# Shaping a nanobody against Spore-associated protein A

Target, Spore-associated protein A from *Streptomyces*: MAPSASAAAAGAYGCAGNQIDSYQVKTSGGAVYGNIYLYYDSSTGKNCAVNVATSAGAYGKPTFKFVMLVKCVAGTSAGSTCVQDTYIQDPTNTGVNYSQYAGPVSISAAGRCISVTGIISLSSGPTSSQAAYTGNATHCG

Starting nanobody (numbered sequentially, not by an antibody scheme): QVQLVESGGGLVQPGRSLRLSCAASGYSSVIFGMAWYRQAPGKQRELVASILSGGITDYADSVKGRFTISRDNGKNTVYLQMNSLKPEDTAVYYCNVNFENYWGQGTQVTVSS

A model of the two together, with the target as the first chain:
């Protein structure tokens, strides 16, 4: 049995399936305020994402934390801009703050690319001093 | 390349209204948020209002109830409706996409009697 670095990464934070990717949510200065974990559940065919704050990103304090999955329009190529077909995000309402993480959010995207976005702020609501990650089209299976 | 073009500024008397608009082009990533910042002479640039996908908004306390941010569906355009303008709103206003460090020329708003 060949070892697999990702074989033990089971679902967490309300996501099912196995971890298939992760993305750092950084400030412009490179400080890592959060980690987005992306899971795939082969039994349901769903992608699931969560954005978990680091201690630098105010883990344990109720601040603005945000995660979004986008299903890209048909015909999108990996690495290109993801034009939104549908999406799911957490939170969905103004004024919602979380202490630890945003998510889980799940979407079915068989045959389509997805894009992942996350924000970690040290305050309520999005600000210029927050950390953000947004990806191009990926996981196009 | 990313380009941000702000418009709609001007000189107005206190109590009047202005509507700012900003067109963003050249973006190669998902635009999940748009915002307005302002900078008065000798001061730091500050967030005025922001709007994310799904319509999540936030406002600086000094503008709540007077300013409204909105964005056009299907376009990369953001608007700021500024009502009940005060002299302290005098600044250059800049739009922003995805809270990234890209800035246009801005549009000057001057509120003076």
């Amino acid at each position: 049995m060949a070892p697999s670095a990702s074989a033990a990464a089971a679902g967490a934070y309300g996501c099912a399936g196995n971890q298939i990717d992760s993305y750092q949510v950084k400030t412009s200065g490179g400080a890592v305020y959060g980690n987005i974990y992306l899971y795939y559940d082969s039994s349901t065919g769903k992608n699931c994402a969560v954005n978990v704050a680091t201690s630098a990103g105010a883990y344990g304090k109720p601040t603005f934390k945000f995660v979004m999955l986008v299903k890209c329009v048909a015909g999108t190529s990996a690495g290109s801009t993801c034009v939104q077909d549908t999406y799911i995000q957490d939170p969905t309402n103004t004024g919602v703050n979380y202490s630890q993480y945003a998510g889980p959010v799940s979407i079915s995207a068989a045959g389509r690319c997805i894009s992942v976005t996350g924000i970690i702020s040290l305050s309520s609501g999005p600000t210029s001093s927050q950390a953000a990650y947004t990806g191009n089209a990926t996981h196009c299976g | 390349q990313v380009q941000l073009v702000e418009s709609g500024g001007g000189l107005v008397q206190p109590g009047r209204s202005l509507r700012l608009s900003c067109a963003a082009s050249g973006y190669s990533s998902v635009i999940f948020g748009m915002a307005w910042y302002r900078q008065a002479p000798g001061k730091q640039r500050e967030l005025v209002a922001s709007i994310l996908s799904g319509g999540i908004t936030d406002y600086a306390d000094s503008v709540k109830g007077r300013f409204t941010i909105s964005r056009d569906n299907g376009k990369n355009t953001v608007y700021l409706q500024m009502n009940s303008l005060k002299p302290e709103d005098t600044a250059v206003y800049y739009c922003n996409v995805n809270f990234e460090n890209y800035w246009g020329q801005g549009t000057q708003v001057t509120v003076s009697s």

All structures and binding outcomes here are in silico predictions from a model of the interface, not measurements.

## Contacts across the three loops

Variant 1 introduces Ser28Gln + Phe32His into the nanobody's CDR1. Ser28 has a backbone hydrogen bond with target Thr81, and Phe32 rests on target Thr117, Ile119 and Thr134. The modelled interface deteriorates, so the starting design remains the current lead. No reliable pose emerges. Polar histidine may suit the patch around target Ile119 poorly, but neither mutation is tested alone.

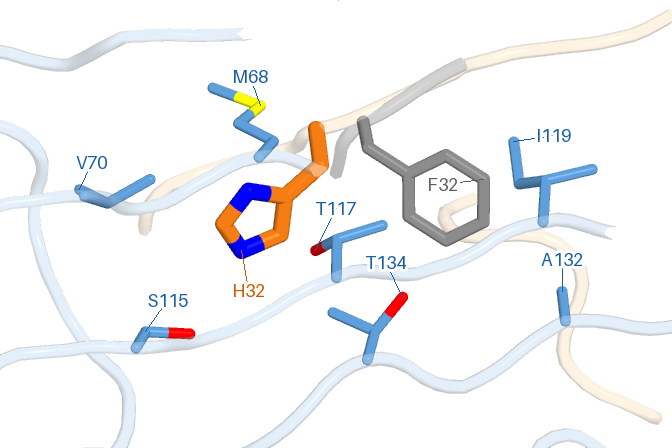
Phe32His near target Thr117, Ile119 and Thr134, with the old side chain gray, the new one orange and target residues blue. Here and below, any dashes link polar atoms that lie close in one sampled model; the description keeps to bonds found in a majority of the models.

Variant 2 is Gly55Asp + Phe99Asn. Gly55 grazes target Thr94, while Phe99 in CDR3 lies against target Gln130. The pair is predicted to be harmless but offers no gain and is not kept. Asp55 and Asn99 only brush those same partners, suggesting that neither position contributes much in this design.

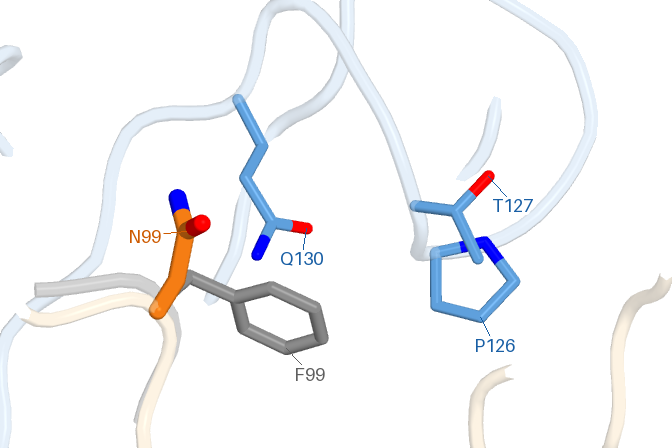
Phe99Asn beside target Pro126, Thr127 and Gln130.

## CDR2 and the target's aromatic patch

Variant 3 combines Ser50Trp + Asp58Gln. Ser50 lightly touches target Pro126, and Asp58 packs against it. The mutations are predicted to impair binding and are dropped. Trp50 reaches target Phe64 and Pro126, but Gln58 only skims target Gly95 and Ser124. Leu52 loses target Phe64 and Ile119, and framework Leu47 loses target Thr127, so the bulky indole may be displacing its neighbours.

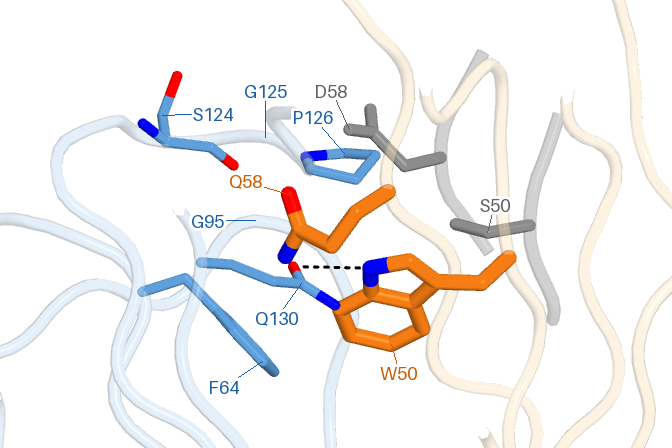
Ser50Trp + Asp58Gln near target Phe64, Gly95, Ser124 and Pro126.

Variant 4, Leu52Val, shortens a side chain lying among target Phe64, Phe66, Ile119 and Pro126. The modelled interaction gets stronger, and this becomes the current lead. Val52 retains only target Pro126, while the binder's Ile56 gains target Phe64. A compact hydrophobic residue probably lets the loop settle better as a whole.

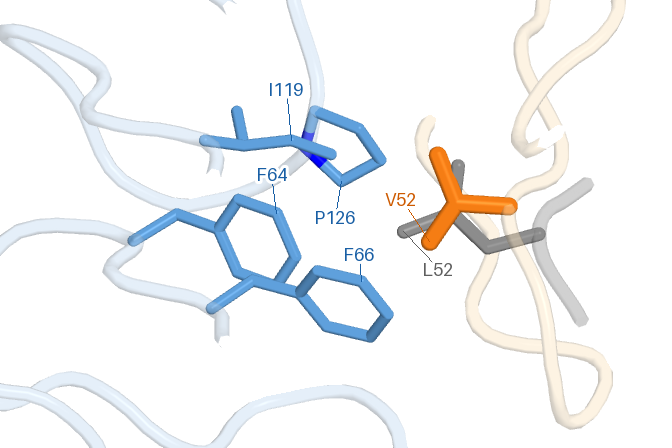
Leu52Val among target Phe64, Phe66, Ile119 and Pro126.

Variant 5, Gly54Thr, adds a side chain where CDR2 passes lightly over target Tyr87, Gln89 and Thr92. It is predicted to be severely damaging and is discarded. The binder can no longer be placed with confidence. Glycine may allow a close approach or a backbone turn that branched threonine cannot.

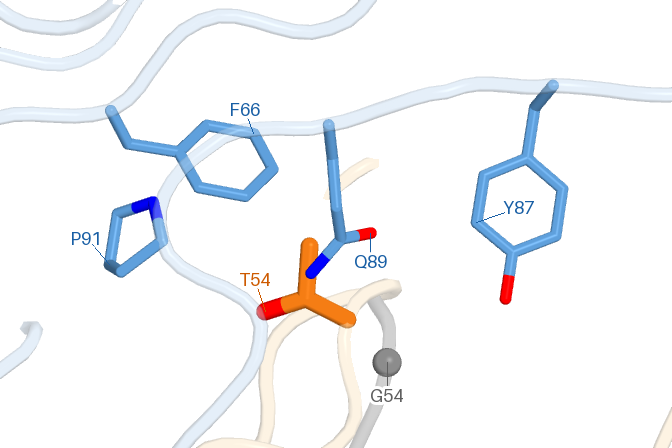
Gly54Thr laid onto the earlier pose, near target Phe66, Tyr87, Gln89 and Pro91.

## The target's strands and flanking loops

Variant 6 is Val30Arg + Ser50Pro. Val30 makes only glancing contacts, including target Ser115, Thr117 and Thr134, and Ser50 now hydrogen-bonds to the backbone of target Pro126. The modelled interface improves, and both mutations are carried forward. Arg30 lies on target Val70 and hydrogen-bonds to target Ser115, Thr117 and Thr134, while Pro50 packs against target Pro126. Arginine's reach and multiple donors plausibly suit this hydroxyl-rich surface, although proline may share the credit.

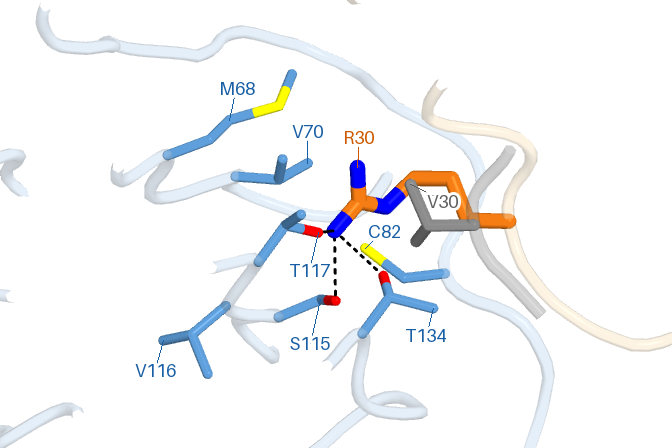
Val30Arg facing target Val70, Ser115, Thr117 and Thr134.

Variant 7 makes Ser53Arg + Asp58Tyr. Ser53 touches target Met68 and forms backbone and side-chain hydrogen bonds with target Gln89; Asp58 sits against target Gly125. The modelled interaction gets much weaker, and the current lead stands. Without a dependable pose the cause is uncertain, but either large side chain could crowd a closely fitted site.

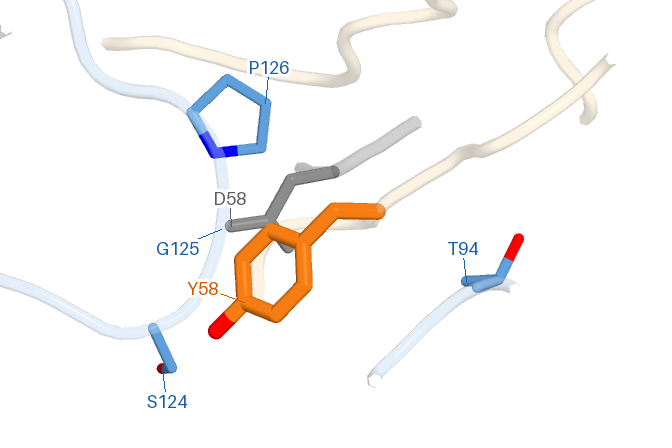
Asp58Tyr near target Thr94, Ser124, Gly125 and Pro126.

Variant 8 is Pro50Ile + Asn98Ala. Pro50 rests on target Pro126, and Asn98 just reaches target Thr134. The pair is predicted to be very harmful and is rejected. Ile50 keeps proline's partner, and Ala98 makes no lasting contact. Phe32 gains target Met68 and Phe99 gains target Ile119, but hydrogen bonds disappear from Ser28 to target Thr81 and from Arg30 to target Ser115 and Thr117. The extra packing apparently cannot replace CDR1's polar anchors.

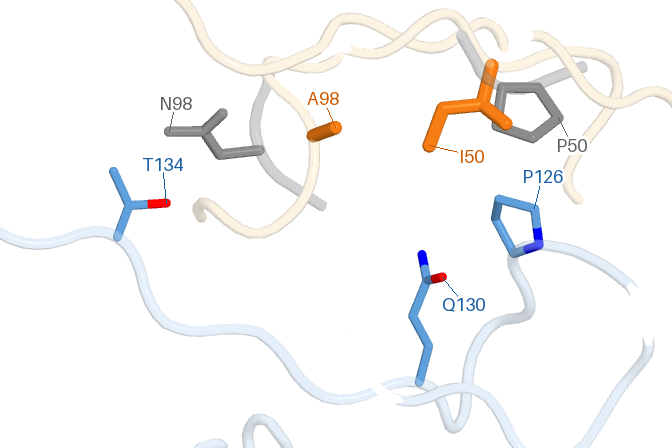
Pro50Ile + Asn98Ala with target Pro126, Gln130 and Thr134.

Variant 9 pairs Ser29Phe + Ile56Thr. Ser29 brushes target Thr81 and Asn136, whereas Ile56 nestles among target Phe64, Phe66, Pro91, Thr92 and Asn93. The modelled interface deteriorates sharply, and neither mutation is kept. No trustworthy pose results. Smaller, polar threonine probably covers the aromatic patch poorly, though the added bulk at position 29 could also be responsible.

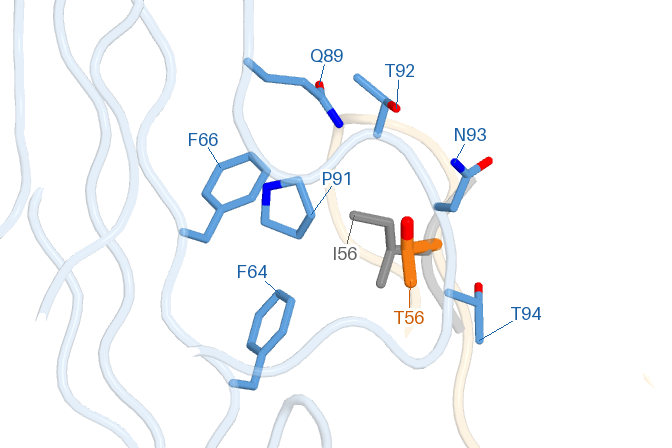
Ile56Thr laid onto the earlier pose, beside target Phe64, Phe66, Pro91 and Thr92.

## CDR1 at target Thr81

Variant 10, Ser28Thr, adds a methyl group to the residue that has a backbone hydrogen bond with target Thr81. It is predicted to be tolerated, with binding essentially unchanged, and the current lead keeps serine. Thr28 preserves the bond, as expected of a contact that depends little on the side chain.

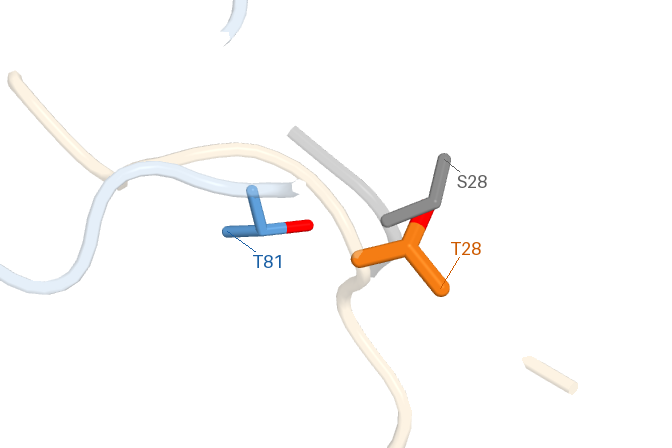
Ser28Thr next to target Thr81.

Variant 11, Ser28Ala + Arg30Lys, alters that same serine and the arginine that engages target Val70, Ser115, Thr117 and Thr134. It is predicted to impair binding greatly and is set aside. Ala28 holds the backbone bond, but Lys30 trades arginine's contacts for a hydrogen bond to target Gln84. Positive charge alone seems insufficient: lysine's single amino group cannot span several hydroxyls as readily as a guanidinium group.

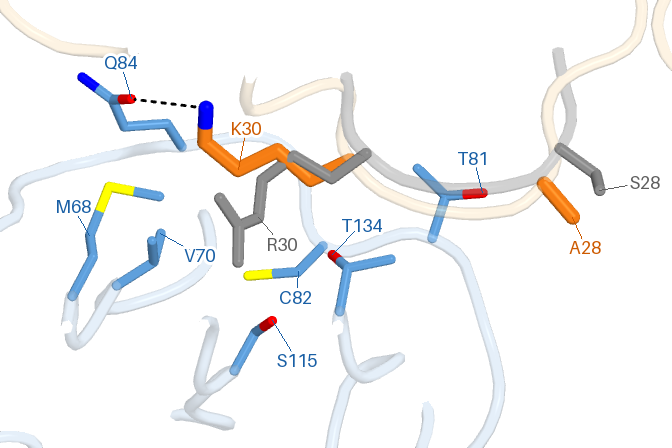
Ser28Ala + Arg30Lys near target Val70, Thr81, Gln84, Ser115 and Thr134.

Variant 12, Ser28Asp + Asn98Ile, changes the serine bonded to target Thr81 and the asparagine grazing target Thr134. The modelled interaction becomes far weaker, leaving the current lead in place. The pose is too uncertain for contacts to explain the loss.

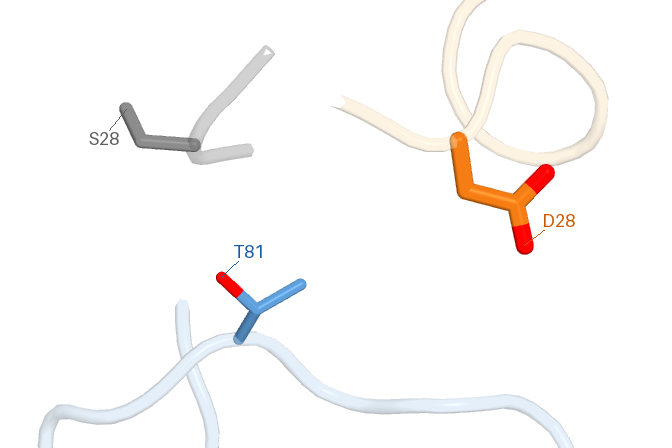
Ser28Asp laid onto the earlier pose, beside target Thr81.

## Packing around target Phe66 and Ile119

Variant 13 is Phe32Val + Gly33Ala. Phe32 covers target Thr117, Ile119, Ala132 and Thr134, while Gly33 has no stable partner. The combination is predicted to be advantageous and becomes the current lead. Val32 meets target Phe66 and Thr117, and Ala33 lightly touches target Ile119. Val52 gains target Phe64 and Phe66, and Leu47 moves from target Thr127 to Gln130. Arg30 loses its hydrogen bond to target Thr134, and Pro50 its packing on target Pro126. Removing the ring may let both loops fit the hydrophobic patch better, but alanine's contribution cannot be separated.

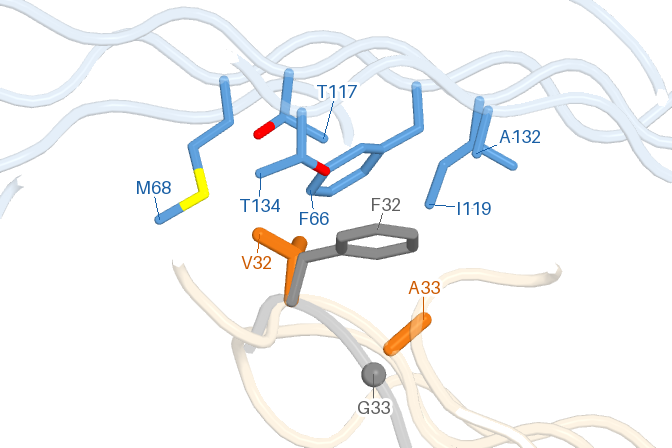
Phe32Val + Gly33Ala against target Phe66, Thr117, Ile119 and Thr134.

Variant 14 introduces Val32Met + Thr57Met. Val32 contacts target Phe66 and Thr117, and Thr57 has a backbone hydrogen bond with target Thr94. The modelled interface deteriorates greatly, so both are dropped. The binder shifts, placing Met32 on target Ile119 and Ala132 and Met57 on target Pro91 and Thr94. Ile56 gains a backbone bond with target Tyr87, but Ser28, Leu47 and Val52 lose target Thr81, Gln130 and Phe64, respectively. One or both long side chains may lever the nanobody out of position.

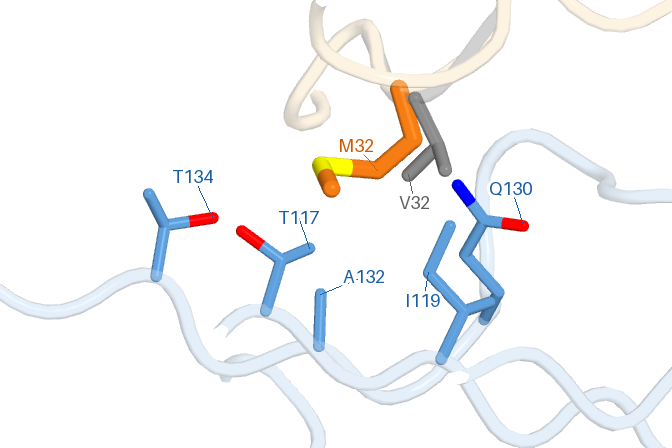
Val32Met near target Thr117, Ile119 and Ala132, with the old binder laid onto the new pose.

Variant 15 is Ala33Leu + Val52Leu. Ala33 skims target Ile119, and Val52 sits on target Phe64, Phe66 and Ile119. The pair is predicted to be harmful and is not adopted. In a shifted pose, Leu52 keeps those partners, Leu33 only brushes target Pro126 and Gln130, Gly54 gains backbone bonds with target Tyr87 and Gln89, and Ile56 gains target Phe66. However, Val32, Leu47 and Ser53 lose target Phe66, Gln130 and Met68, respectively. Excess bulk is a likely cause, consistent with variant 4.

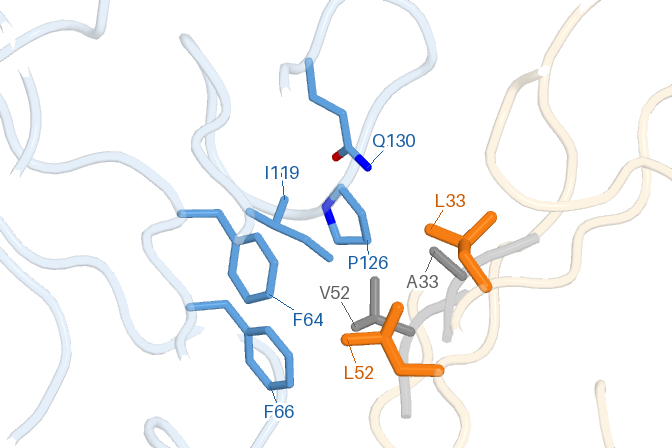
Ala33Leu + Val52Leu among target Phe64, Phe66, Ile119, Pro126 and Gln130.

## The whole interface

The best design is variant 13, which carries Val30Arg + Phe32Val + Gly33Ala + Ser50Pro + Leu52Val. Its interface is modelled with confidence, and it is predicted to bind far better than the starting nanobody.

Its sequence: QVQLVESGGGLVQPGRSLRLSCAASGYSSRIVAMAWYRQAPGKQRELVAPIVSGGITDYADSVKGRFTISRDNGKNTVYLQMNSLKPEDTAVYYCNVNFENYWGQGTQVTVSS

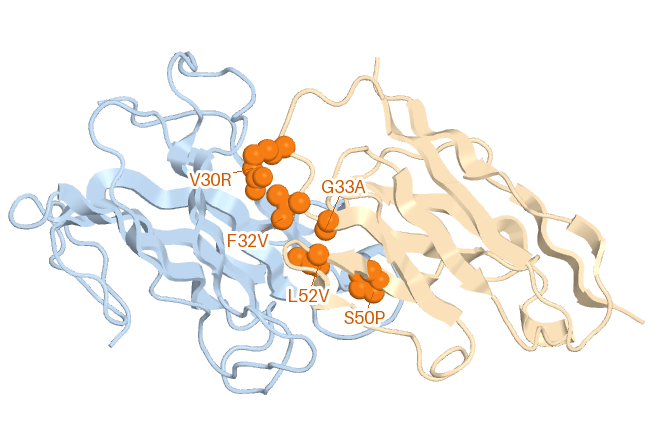
The final complex, with the target pale blue, the binder pale orange and side chains that differ from the start as orange spheres.

Against the target's Phe64, Phe66 and Ile119, the predictions favor compact aliphatic binder residues: valine at 32 and 52, alanine at 33 and isoleucine at 56. They favor arginine at 30, which in the final model lies on target Val70 and Thr134, together with proline at 50. Of the retained mutations, only Leu52Val is tested alone.

Around this core, binder positions 28, 53 and 57 make backbone hydrogen bonds with target Thr81, Gln89 and Thr94. The predictions support serine or threonine at 28, and keeping Ser53, Gly54 and Thr57. They disfavor threonine at 54 and, on the evidence of paired mutations, lysine at 30, polar replacements at 32 or 56, and added bulk at 33, 50, 53 or 57.